The target is a protein from the fabids, a group of flowering plants, that contains a serine-threonine/tyrosine kinase catalytic domain; the sequence used here may be just one domain of it. The site is a mostly helical surface, edged by loop residues, that mixes leucines with polar and charged side chains.

Target sequence: MLKINAKSDVYSYGVVLLEIITRKRPVDPSFTDGQHVIQWVRGHLKSKKDPVEILDPKLQGYPDTQIQEMLQALGISLLCTSNWADDRPTMKDMMALLREI

The binder is a nanobody of 113 residues, which begins as: QVQLVESGGGLVQPGRSLRLSCAASGYSIRFRGMAWYRQAPGKQRELVASIIVPELIIYADSVKGRFTISRDNGKNTVYLQMNSLKPEDTAVYYCNVVLTNYWGQGTQVTVSS

A model of the two together, with the target as the first chain:
Amino acid sequence: MLKINAKSDVYSYGVVLLEIITRKRPVDPSFTDGQHVIQWVRGHLKSKKDPVEILDPKLQGYPDTQIQEMLQALGISLLCTSNWADDRPTMKDMMALLREI
Amino acid sequence: QVQLVESGGGLVQPGRSLRLSCAASGYSIRFRGMAWYRQAPGKQRELVASIIVPELIIYADSVKGRFTISRDNGKNTVYLQMNSLKPEDTAVYYCNVVLTNYWGQGTQVTVSS
């Protein structure tokens, strides 16, 4: 039975989602200067590069509707890893959303 | 308590523009994701555009370059600017707060000659 605590558990889940979506480790050898996957993703977006490049390369050949769903999941993972705990969804919200996807 | 009210829909000719608004009350949209979906007759509801975090705006391929999602947090409102409208854009358009069951009632957009 999962033990769910506050917004810190949501943050950890968000990091797991990022790993799944990107196929990168939290501190992946391909990242510069030992940066965390969250910083890598946010830096990519700030550089105005195509967000599809963040996704696992094996997934990028998928139909457009699946790419949209993966990009929404990326957005959710970034919301879960917000620096402001009050801006993060609850774990209940996360489970309901993931069930619908 | 929480309400989303869409407006700005209507009947227009192909090639024209419409701007949809979604005013939220009882709920602040400032640090939340917002989305527009649409449902055409006989079809499943589909994502049109979303802005979940400021760094990532997602558009359906069918509307890229023609539609623009934006938000005004001071007015607690999200917008969908729809340019170069086509008959295939005909649908009921819904506003949604991402990660919630908060949906507006929808606004009809009809693009017809």
């Amino acid at each position: 039975m999962l033990k769910i605590n506050a917004k810190s558990d949501v943050y950890s889940y968000g990091v797991v989602l990022l790993e799944i979506i990107t196929r990168k480790r939290p501190v992946d050898p391909s990242f510069t200067d030992g940066q965390h996957v969250i910083q890598w993703v946010r830096g990519h977006l700030k550089s105005k590069k195509d967000p599809v490049e963040i996704l696992d390369p094996k997934l990028q050949g998928y139909p457009d509707t699946q790419i949209q769903e993966m990009l929404q999941a990326l957005g959710i993972s970034l919301l879960c890893t917000s620096n402001w705990a009050d801006d993060r969804p609850t774990m209940k919200d996360m489970m309901a959303l993931l069930r619908e996807i | 308590q929480v309400q989303l009210v869409e407006s700005g829909g209507g009947l227009v000719q192909p090639g024209r523009s419409l701007r949809l608004s979604c005013a939220a009350s009882g709920y602040s949209i400032r640090f939340r994701g917002m989305a527009w979906y649409r449902q055409a007759p006989g079809k499943q509801r589909e994502l049109v555009a979303s802005i979940i975090v400021p760094e990532l705006i997602i558009y359906a391929d069918s509307v890229k370059g023609r539609f623009t999602i934006s938000r005004d947090n001071g007015k607690n409102t999200v917008y969908l600017q729809m340019n170069s409208l086509k008959p295939e854009d005909t649908a009921v358009y819904y506003c949604n707060v991402v990660l919630t069951n908060y949906w507006g009632q929808g606004t009809q957009v009809t693009v017809s000659s």

Residues are numbered sequentially along each chain, not by an antibody scheme. All structures and outcomes below are computed, with no measured affinity behind them. Each round applies its changes to the running best, at first the starting design.

The first round makes the change I52Q in the binder's CDR2, where isoleucine rests on the target's Gln72, Gly75, Ile76 and Leu79. The variant is predicted to associate more readily than the starting design, and it becomes the running best. Gln52 lies against the target's Leu71 and Gln72 and hydrogen-bonds to the latter. The pose also shifts: the binder's Phe31 leaves the target's Asp87 for Leu79 and Leu97, and the binder's Arg32 forms a salt bridge with the target's Glu100. The benefit may come from this reseating as much as from the new hydrogen bond.

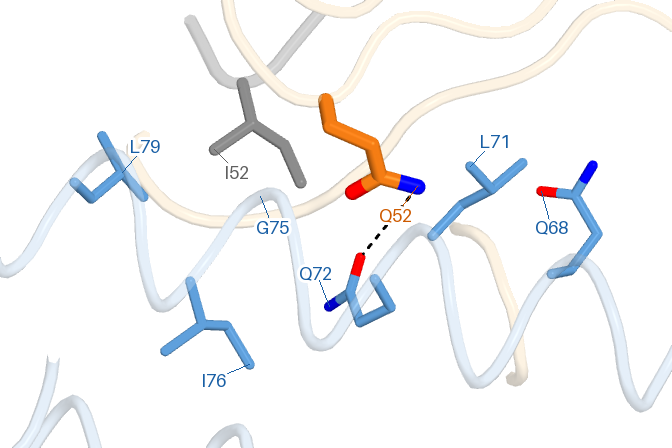
I52Q near the target's Leu71, Gln72, Gly75 and Leu79, with the old side chain gray, the new one orange and target residues blue. In every panel, a dashed line is a polar contact in that particular model; some don't hold up in repeat predictions, and the text doesn't count them.

Next is V98L in CDR3, where valine only grazes the target's Gln68 and Gln72. The mutant is expected to bind about as the running best does, and it is not kept. Leucine grazes the same glutamines, so its extra carbon apparently finds little to do.

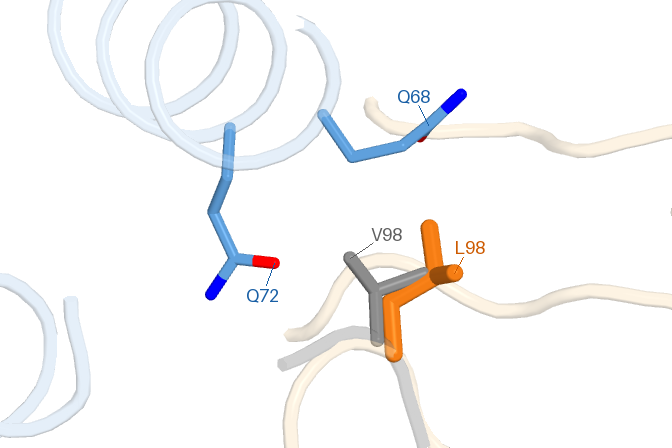
V98L beside the target's Gln68 and Gln72.

Now consider R32K+V53S+V98L. In CDR1, Arg32 touches the target's Leu97 and pairs with Glu100; in CDR2, Val53 sits on the target's Leu78 and Leu79; Val98 is as before. Predicted binding improves, and all three changes are carried forward. Lys32 preserves arginine's contacts, Leu98 remains peripheral, and Ser53 settles against the target's Gly75 and Leu79. A small side chain may fit well where glycine leaves the helix backbone exposed, but this round cannot apportion the credit.

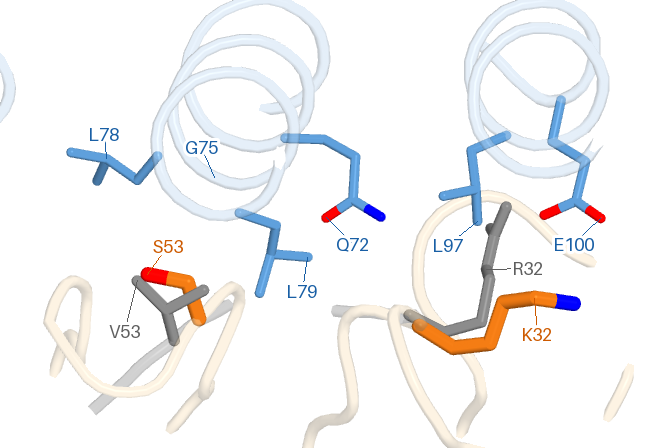
V53S and R32K with the target's Gly75, Leu78, Leu79, Leu97 and Glu100.

The following round tries Y27L+F31L+E55I. In CDR1, Tyr27 brushes the target's Glu100, while Phe31 nestles among the target's Leu79, Arg88, Pro89 and Leu97. In CDR2, Glu55 forms a salt bridge with the target's Arg42. Carrying these changes, the binder is predicted to attach far less firmly, and they are discarded. No reliable pose emerges. Losing an aromatic ring and a charge pair together could explain this, though neither loss is isolated.

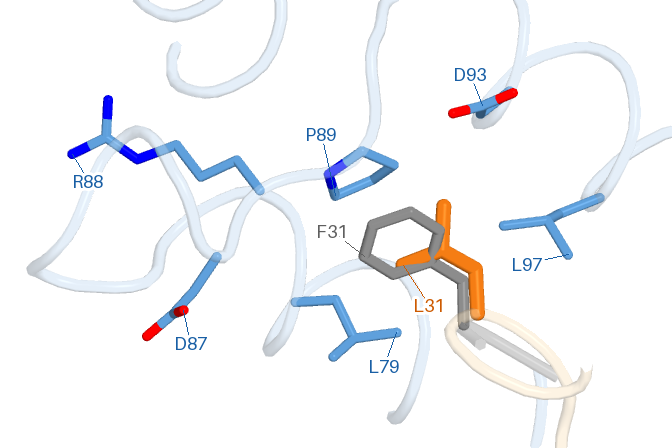
F31L, laid onto the earlier design's pose, among the target's Leu79, Arg88, Pro89 and Leu97.

F31Y adds just a hydroxyl to the ring that touches the target's Leu79, Arg88, Pro89 and Leu97. With it applied, computed binding is reduced, so phenylalanine stays. Tyrosine keeps those neighbors and also reaches the target's Asp93, so the contacts alone do not explain the loss. Possibly the hydroxyl gives up water without finding a good hydrogen bond in return.

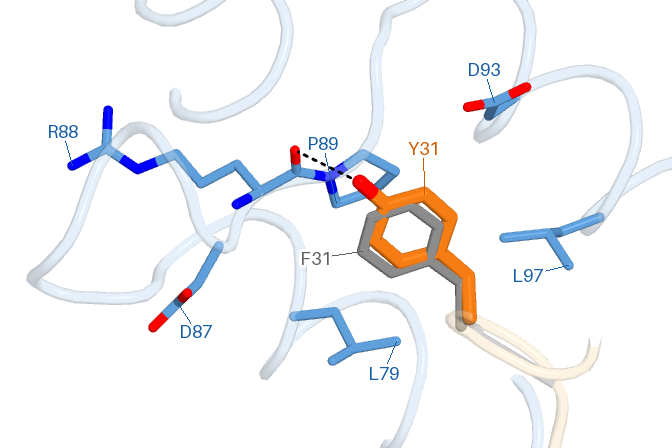
F31Y with the target's Leu79, Arg88, Pro89, Asp93 and Leu97.

Q52Y returns to the binder's Gln52, which by now rests only on the target's Gln72. The variant is predicted to associate more readily and becomes the running best. Tyr52 spans the target's Leu71 and Gln72. Elsewhere, the binder's Tyr27 gains a hydrogen bond to the target's Glu100, its Gly33 backbone gains one to Gln72, and its Phe31 reaches Asp93, although its Arg30 loses a bond to the Asp86 backbone. The broad ring probably covers this helix better and helps seat CDR1.

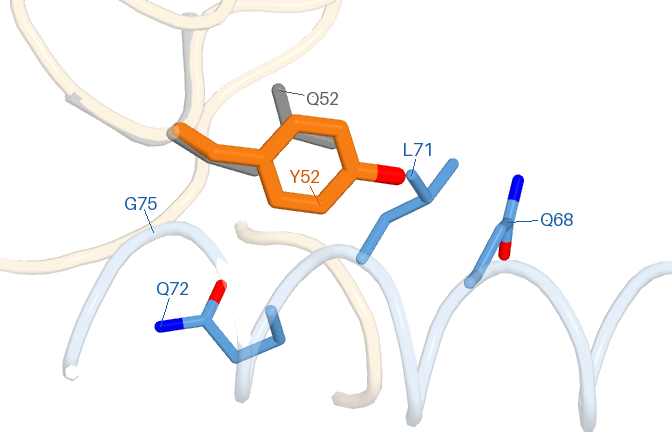
Q52Y against the target's Gln68, Leu71, Gln72 and Gly75.

F31I+Y52N+L98P involves all three CDRs. Phe31 occupies its patch around the target's Leu79 and Pro89, Tyr52 covers the target's Leu71 and Gln72, and Leu98 skims the target's Gln68. The mutant is expected to bind far less avidly and is set aside. Its placement is too uncertain to read contacts from. Two interface rings are gone and proline may distort CDR3, any of which could contribute.

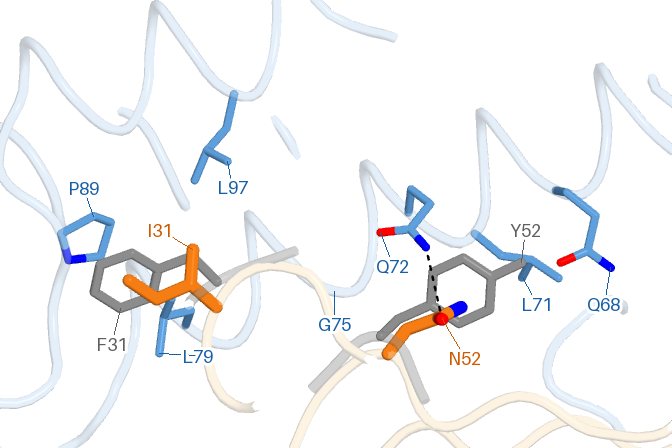
F31I and Y52N near the target's Leu71, Gln72, Leu79, Pro89 and Leu97.

L56D alters a CDR2 leucine that lies on the target's Pro51, Leu74 and Leu78. Relative to the running best, predicted binding deteriorates sharply, and leucine is retained. The variant has no dependable pose. A carboxylate is costly to remove from water, and this nonpolar patch presumably offers nothing to compensate.

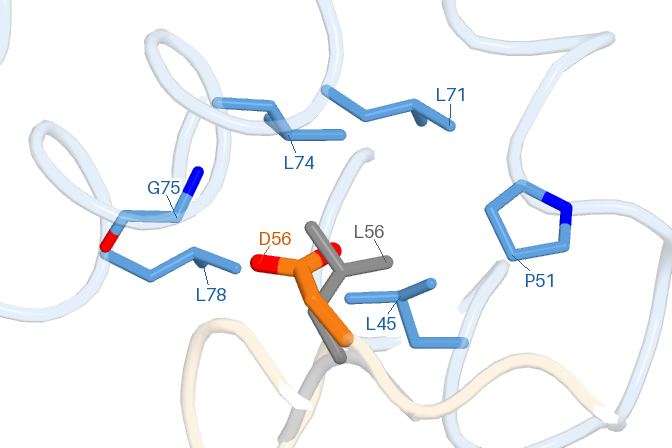
L56D, overlaid on the earlier design's pose, by the target's Pro51, Leu74 and Leu78.

Y27F removes the hydroxyl from the binder's Tyr27, which hydrogen-bonds to the target's Glu100. The binder is predicted to attach about as firmly, and the running best stands. Phe27 makes no lasting contact, and the bond from the binder's Gly33 to the target's Gln72 lapses, while the one from the binder's Arg30 to the target's Asp86 returns. These hydrogen bonds seem individually dispensable, or able to offset one another.

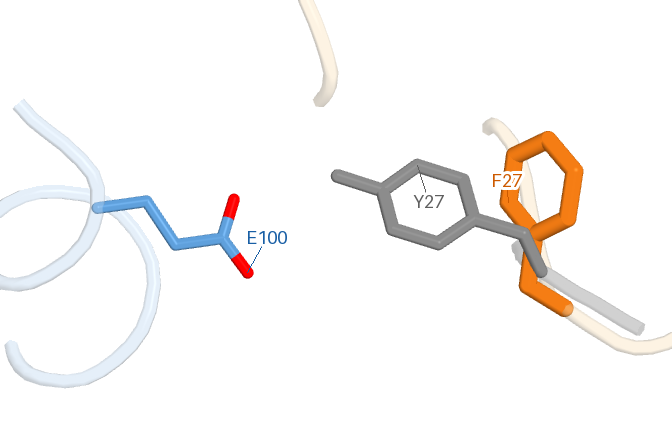
Y27F next to the target's Glu100.

F31S replaces the ring that touches the target's Leu79, Arg88, Pro89, Asp93 and Leu97. Modelled binding is greatly reduced, and the change is dropped. The binder adopts a different pose, with Ser31 hydrogen-bonded to the target's Asp87. This suggests that the ring anchors the whole arrangement and that a polar contact is a poor substitute.

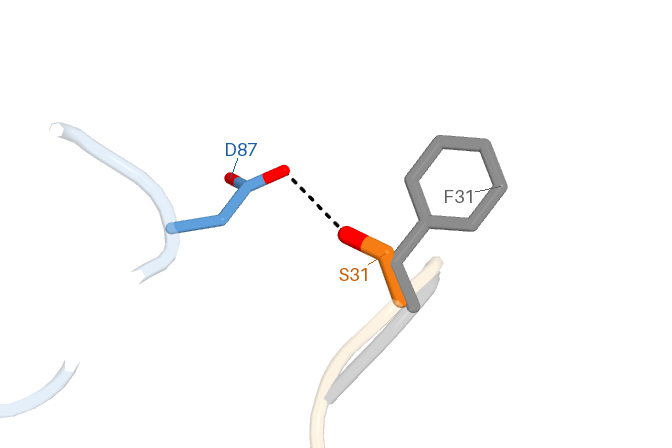
F31S near the target's Asp87, with the old binder laid onto the new pose.

In CDR3, L99Y changes a leucine that leans on the target's Gln68, Glu69 and Gln72. The variant is predicted to associate less readily, so it is not adopted. Tyrosine holds on to Glu69 alone. Even polar side chains have nonpolar stems, and leucine probably fits among them better than a rigid ring does.

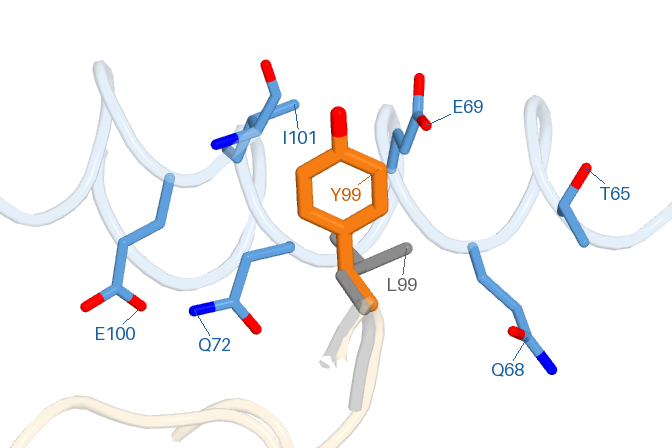
L99Y with the target's Gln68, Glu69 and Gln72.

Next door, L98I swaps a binder leucine that hardly meets the target's Gln68. The mutant is expected to bind much as the running best does, and Leu98 remains. Isoleucine sits more fully on Gln68, and the binder's Leu56 picks up the target's Leu71. Added contact, we see, need not bring a predicted gain.

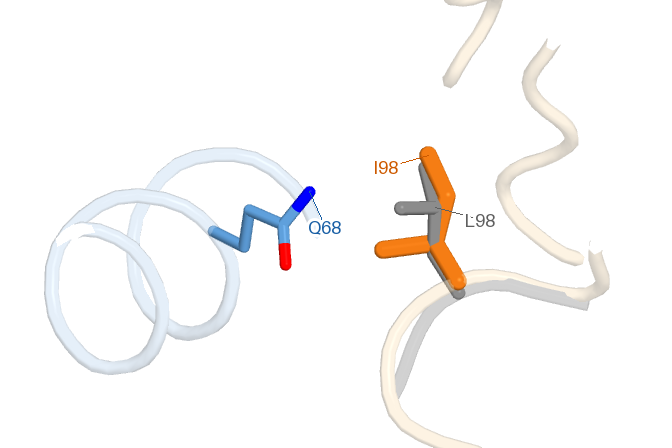
L98I beside the target's Gln68.

K32R restores the original residue where lysine touches the target's Leu97 and pairs with Glu100. Predicted binding is essentially unchanged, and lysine stays. Arginine makes the same contacts, so either long, positive side chain seems to serve. Since V98L was also neutral alone, V53S becomes the likeliest source of the third round's gain, although it is never tested by itself.

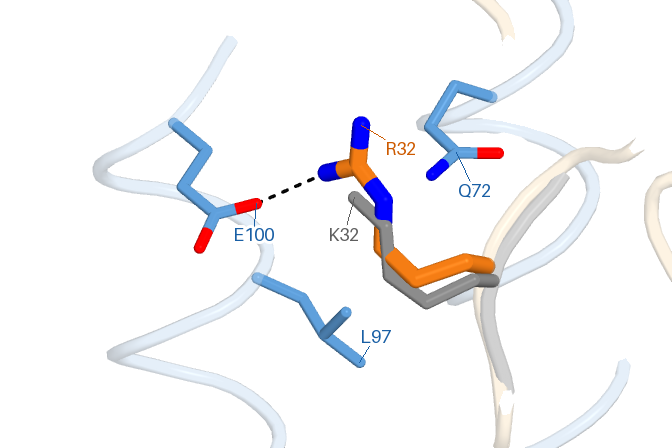
K32R with the target's Leu97 and Glu100.

Then comes G33I+E55D+L56K. The binder's Gly33 bonds through its backbone to the target's Gln72, its Glu55 pairs with Arg42, and its Leu56 covers Pro51, Leu74 and Leu78. Carrying this set, the binder is predicted to attach far less firmly, and none of it is kept. No trustworthy pose is found. A charge on the nonpolar patch would echo L56D, but crowding at position 33 or the shorter acid at 55 may also matter.

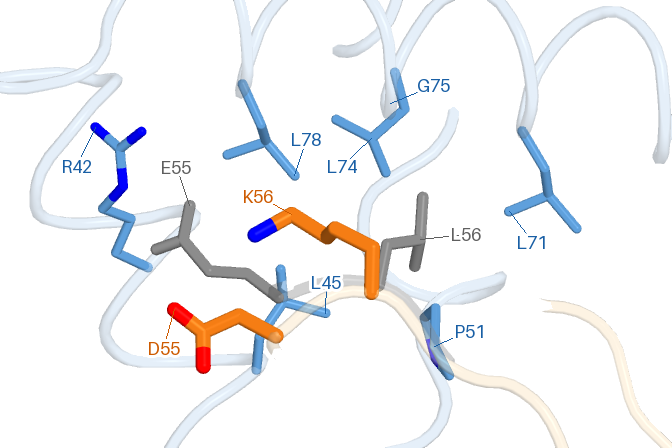
L56K and E55D, placed on the earlier design's pose, near the target's Arg42, Pro51, Leu74 and Leu78.

K32I+L98I+L99F alters the binder's Lys32, partner of the target's Leu97 and Glu100, along with Leu98 near the target's Gln68 and Leu99 on Gln68, Glu69 and Gln72. Computed binding is much reduced, and the running best is unchanged. The pose shifts: Ile32 only grazes the target's Leu79, Ile98 has no steady contact, and Phe99 moves onto the target's Pro51, Leu71 and Gln72, with a backbone hydrogen bond to Gln68. Because L98I was neutral alone, suspicion falls on the lost salt bridge, the new ring, or both.

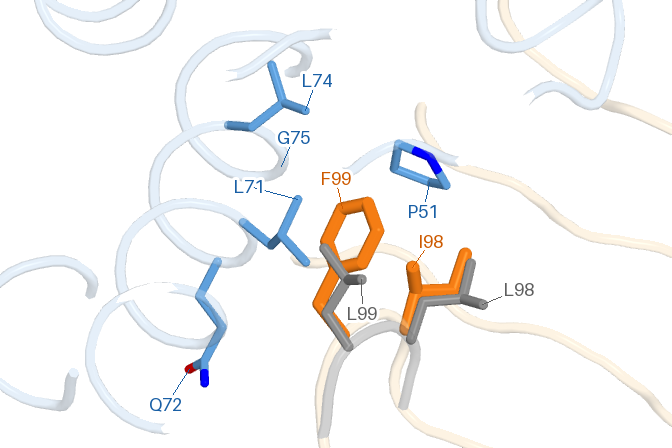
L99F and L98I near the target's Pro51, Leu71 and Gln72, with the old binder laid onto the new pose.

In G33D+Y52F+L56F, the binder residues replaced are the glycine bonded to the target's Gln72, the tyrosine over Leu71 and Gln72, and the leucine on Pro51, Leu74 and Leu78. The variant is predicted to associate far less readily and is discarded. It cannot be placed with confidence. Both replacements of Gly33 accompany large losses, hinting at limited room there, but neither comes alone.

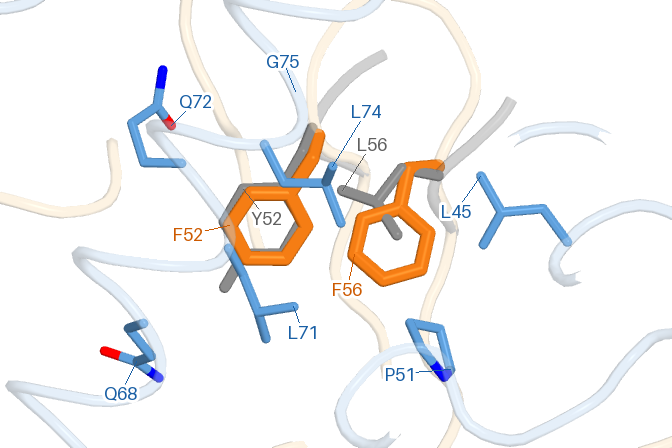
L56F and Y52F, laid onto the earlier design's pose, by the target's Pro51, Leu71, Gln72 and Leu74.

Y52I+S53N+I58L stays within CDR2, where Tyr52 touches the target's Leu71 and Gln72, Ser53 its Gly75 and Leu79, and Ile58 its Pro51 and Leu71. The mutant is expected to bind far less avidly and is not carried forward. Ile52 and Leu58 both miss the target's Leu71, Asn53 makes only glancing contact, and the hydrogen bonds from the binder's Tyr27 and Gly33 disappear. The loop probably sits less snugly, consistent with the earlier gains on moving away from Ile52.

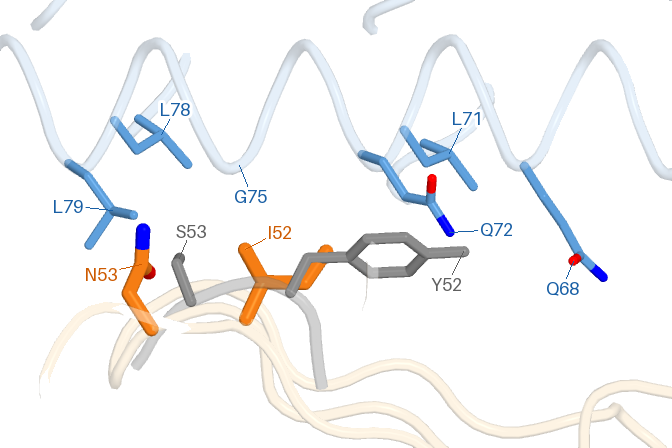
Y52I and S53N along the target's Leu71, Gln72, Gly75 and Leu79.

K32R+S53T+I58L changes the binder's Lys32 at the target's Leu97 and Glu100, Ser53 at Gly75 and Leu79, and Ile58 at Pro51 and Leu71. Predicted binding holds about level, so the running best stays. Each new residue keeps its predecessor's contacts, presumably because size and chemistry change so little. That makes I58L a less likely cause of the previous round's loss.

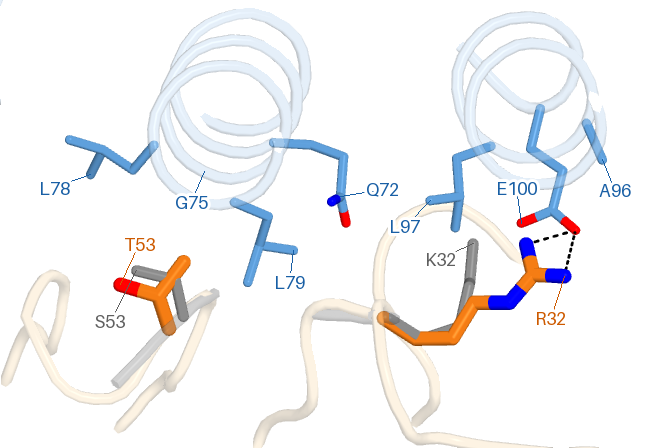
K32R and S53T with the target's Gly75, Leu79, Leu97 and Glu100.

The best design overall is the one from the sixth round, which differs from the start by R32K+I52Y+V53S+V98L. It is predicted to bind far better than the starting design, and its interface is modelled with confidence.

Final sequence: QVQLVESGGGLVQPGRSLRLSCAASGYSIRFKGMAWYRQAPGKQRELVASIYSPELIIYADSVKGRFTISRDNGKNTVYLQMNSLKPEDTAVYYCNVLLTNYWGQGTQVTVSS

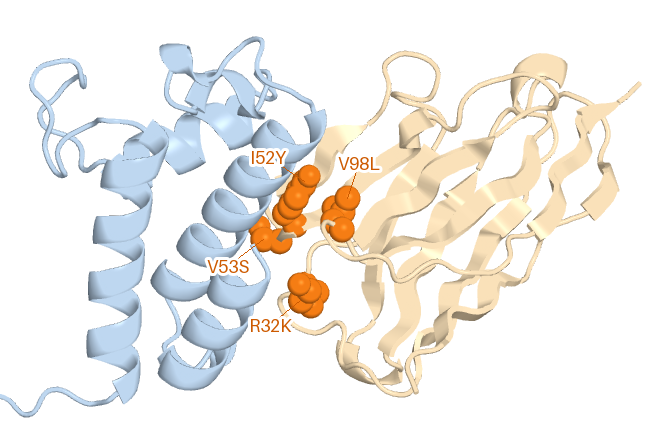
The whole final complex, with the target pale blue, the binder pale orange and side chains that differ from the start as orange spheres.

What does this target want? The predictions favor phenylalanine at binder position 31, among the target's Leu79, Arg88, Pro89 and Leu97, and leucine at 56, on Pro51, Leu74 and Leu78. Between them, they favor tyrosine at 52 over the target's Leu71 and Gln72, a small residue such as serine or threonine at 53 facing Gly75, and isoleucine or leucine at 58. In CDR3, leucine at 99 suits the target's Gln68, Glu69 and Gln72. Lysine or arginine at binder position 32 complements the target's Glu100. The binder's Glu55, paired with the target's Arg42, and its Gly33 are prudent to keep, though neither is tested alone. Position 27 accepts either aromatic residue tried, and 98 accepts valine, leucine or isoleucine.

The predictions argue against shrinking the ring at 31 or adding a hydroxyl to it, placing a charge at 56, and putting an aromatic ring at 99.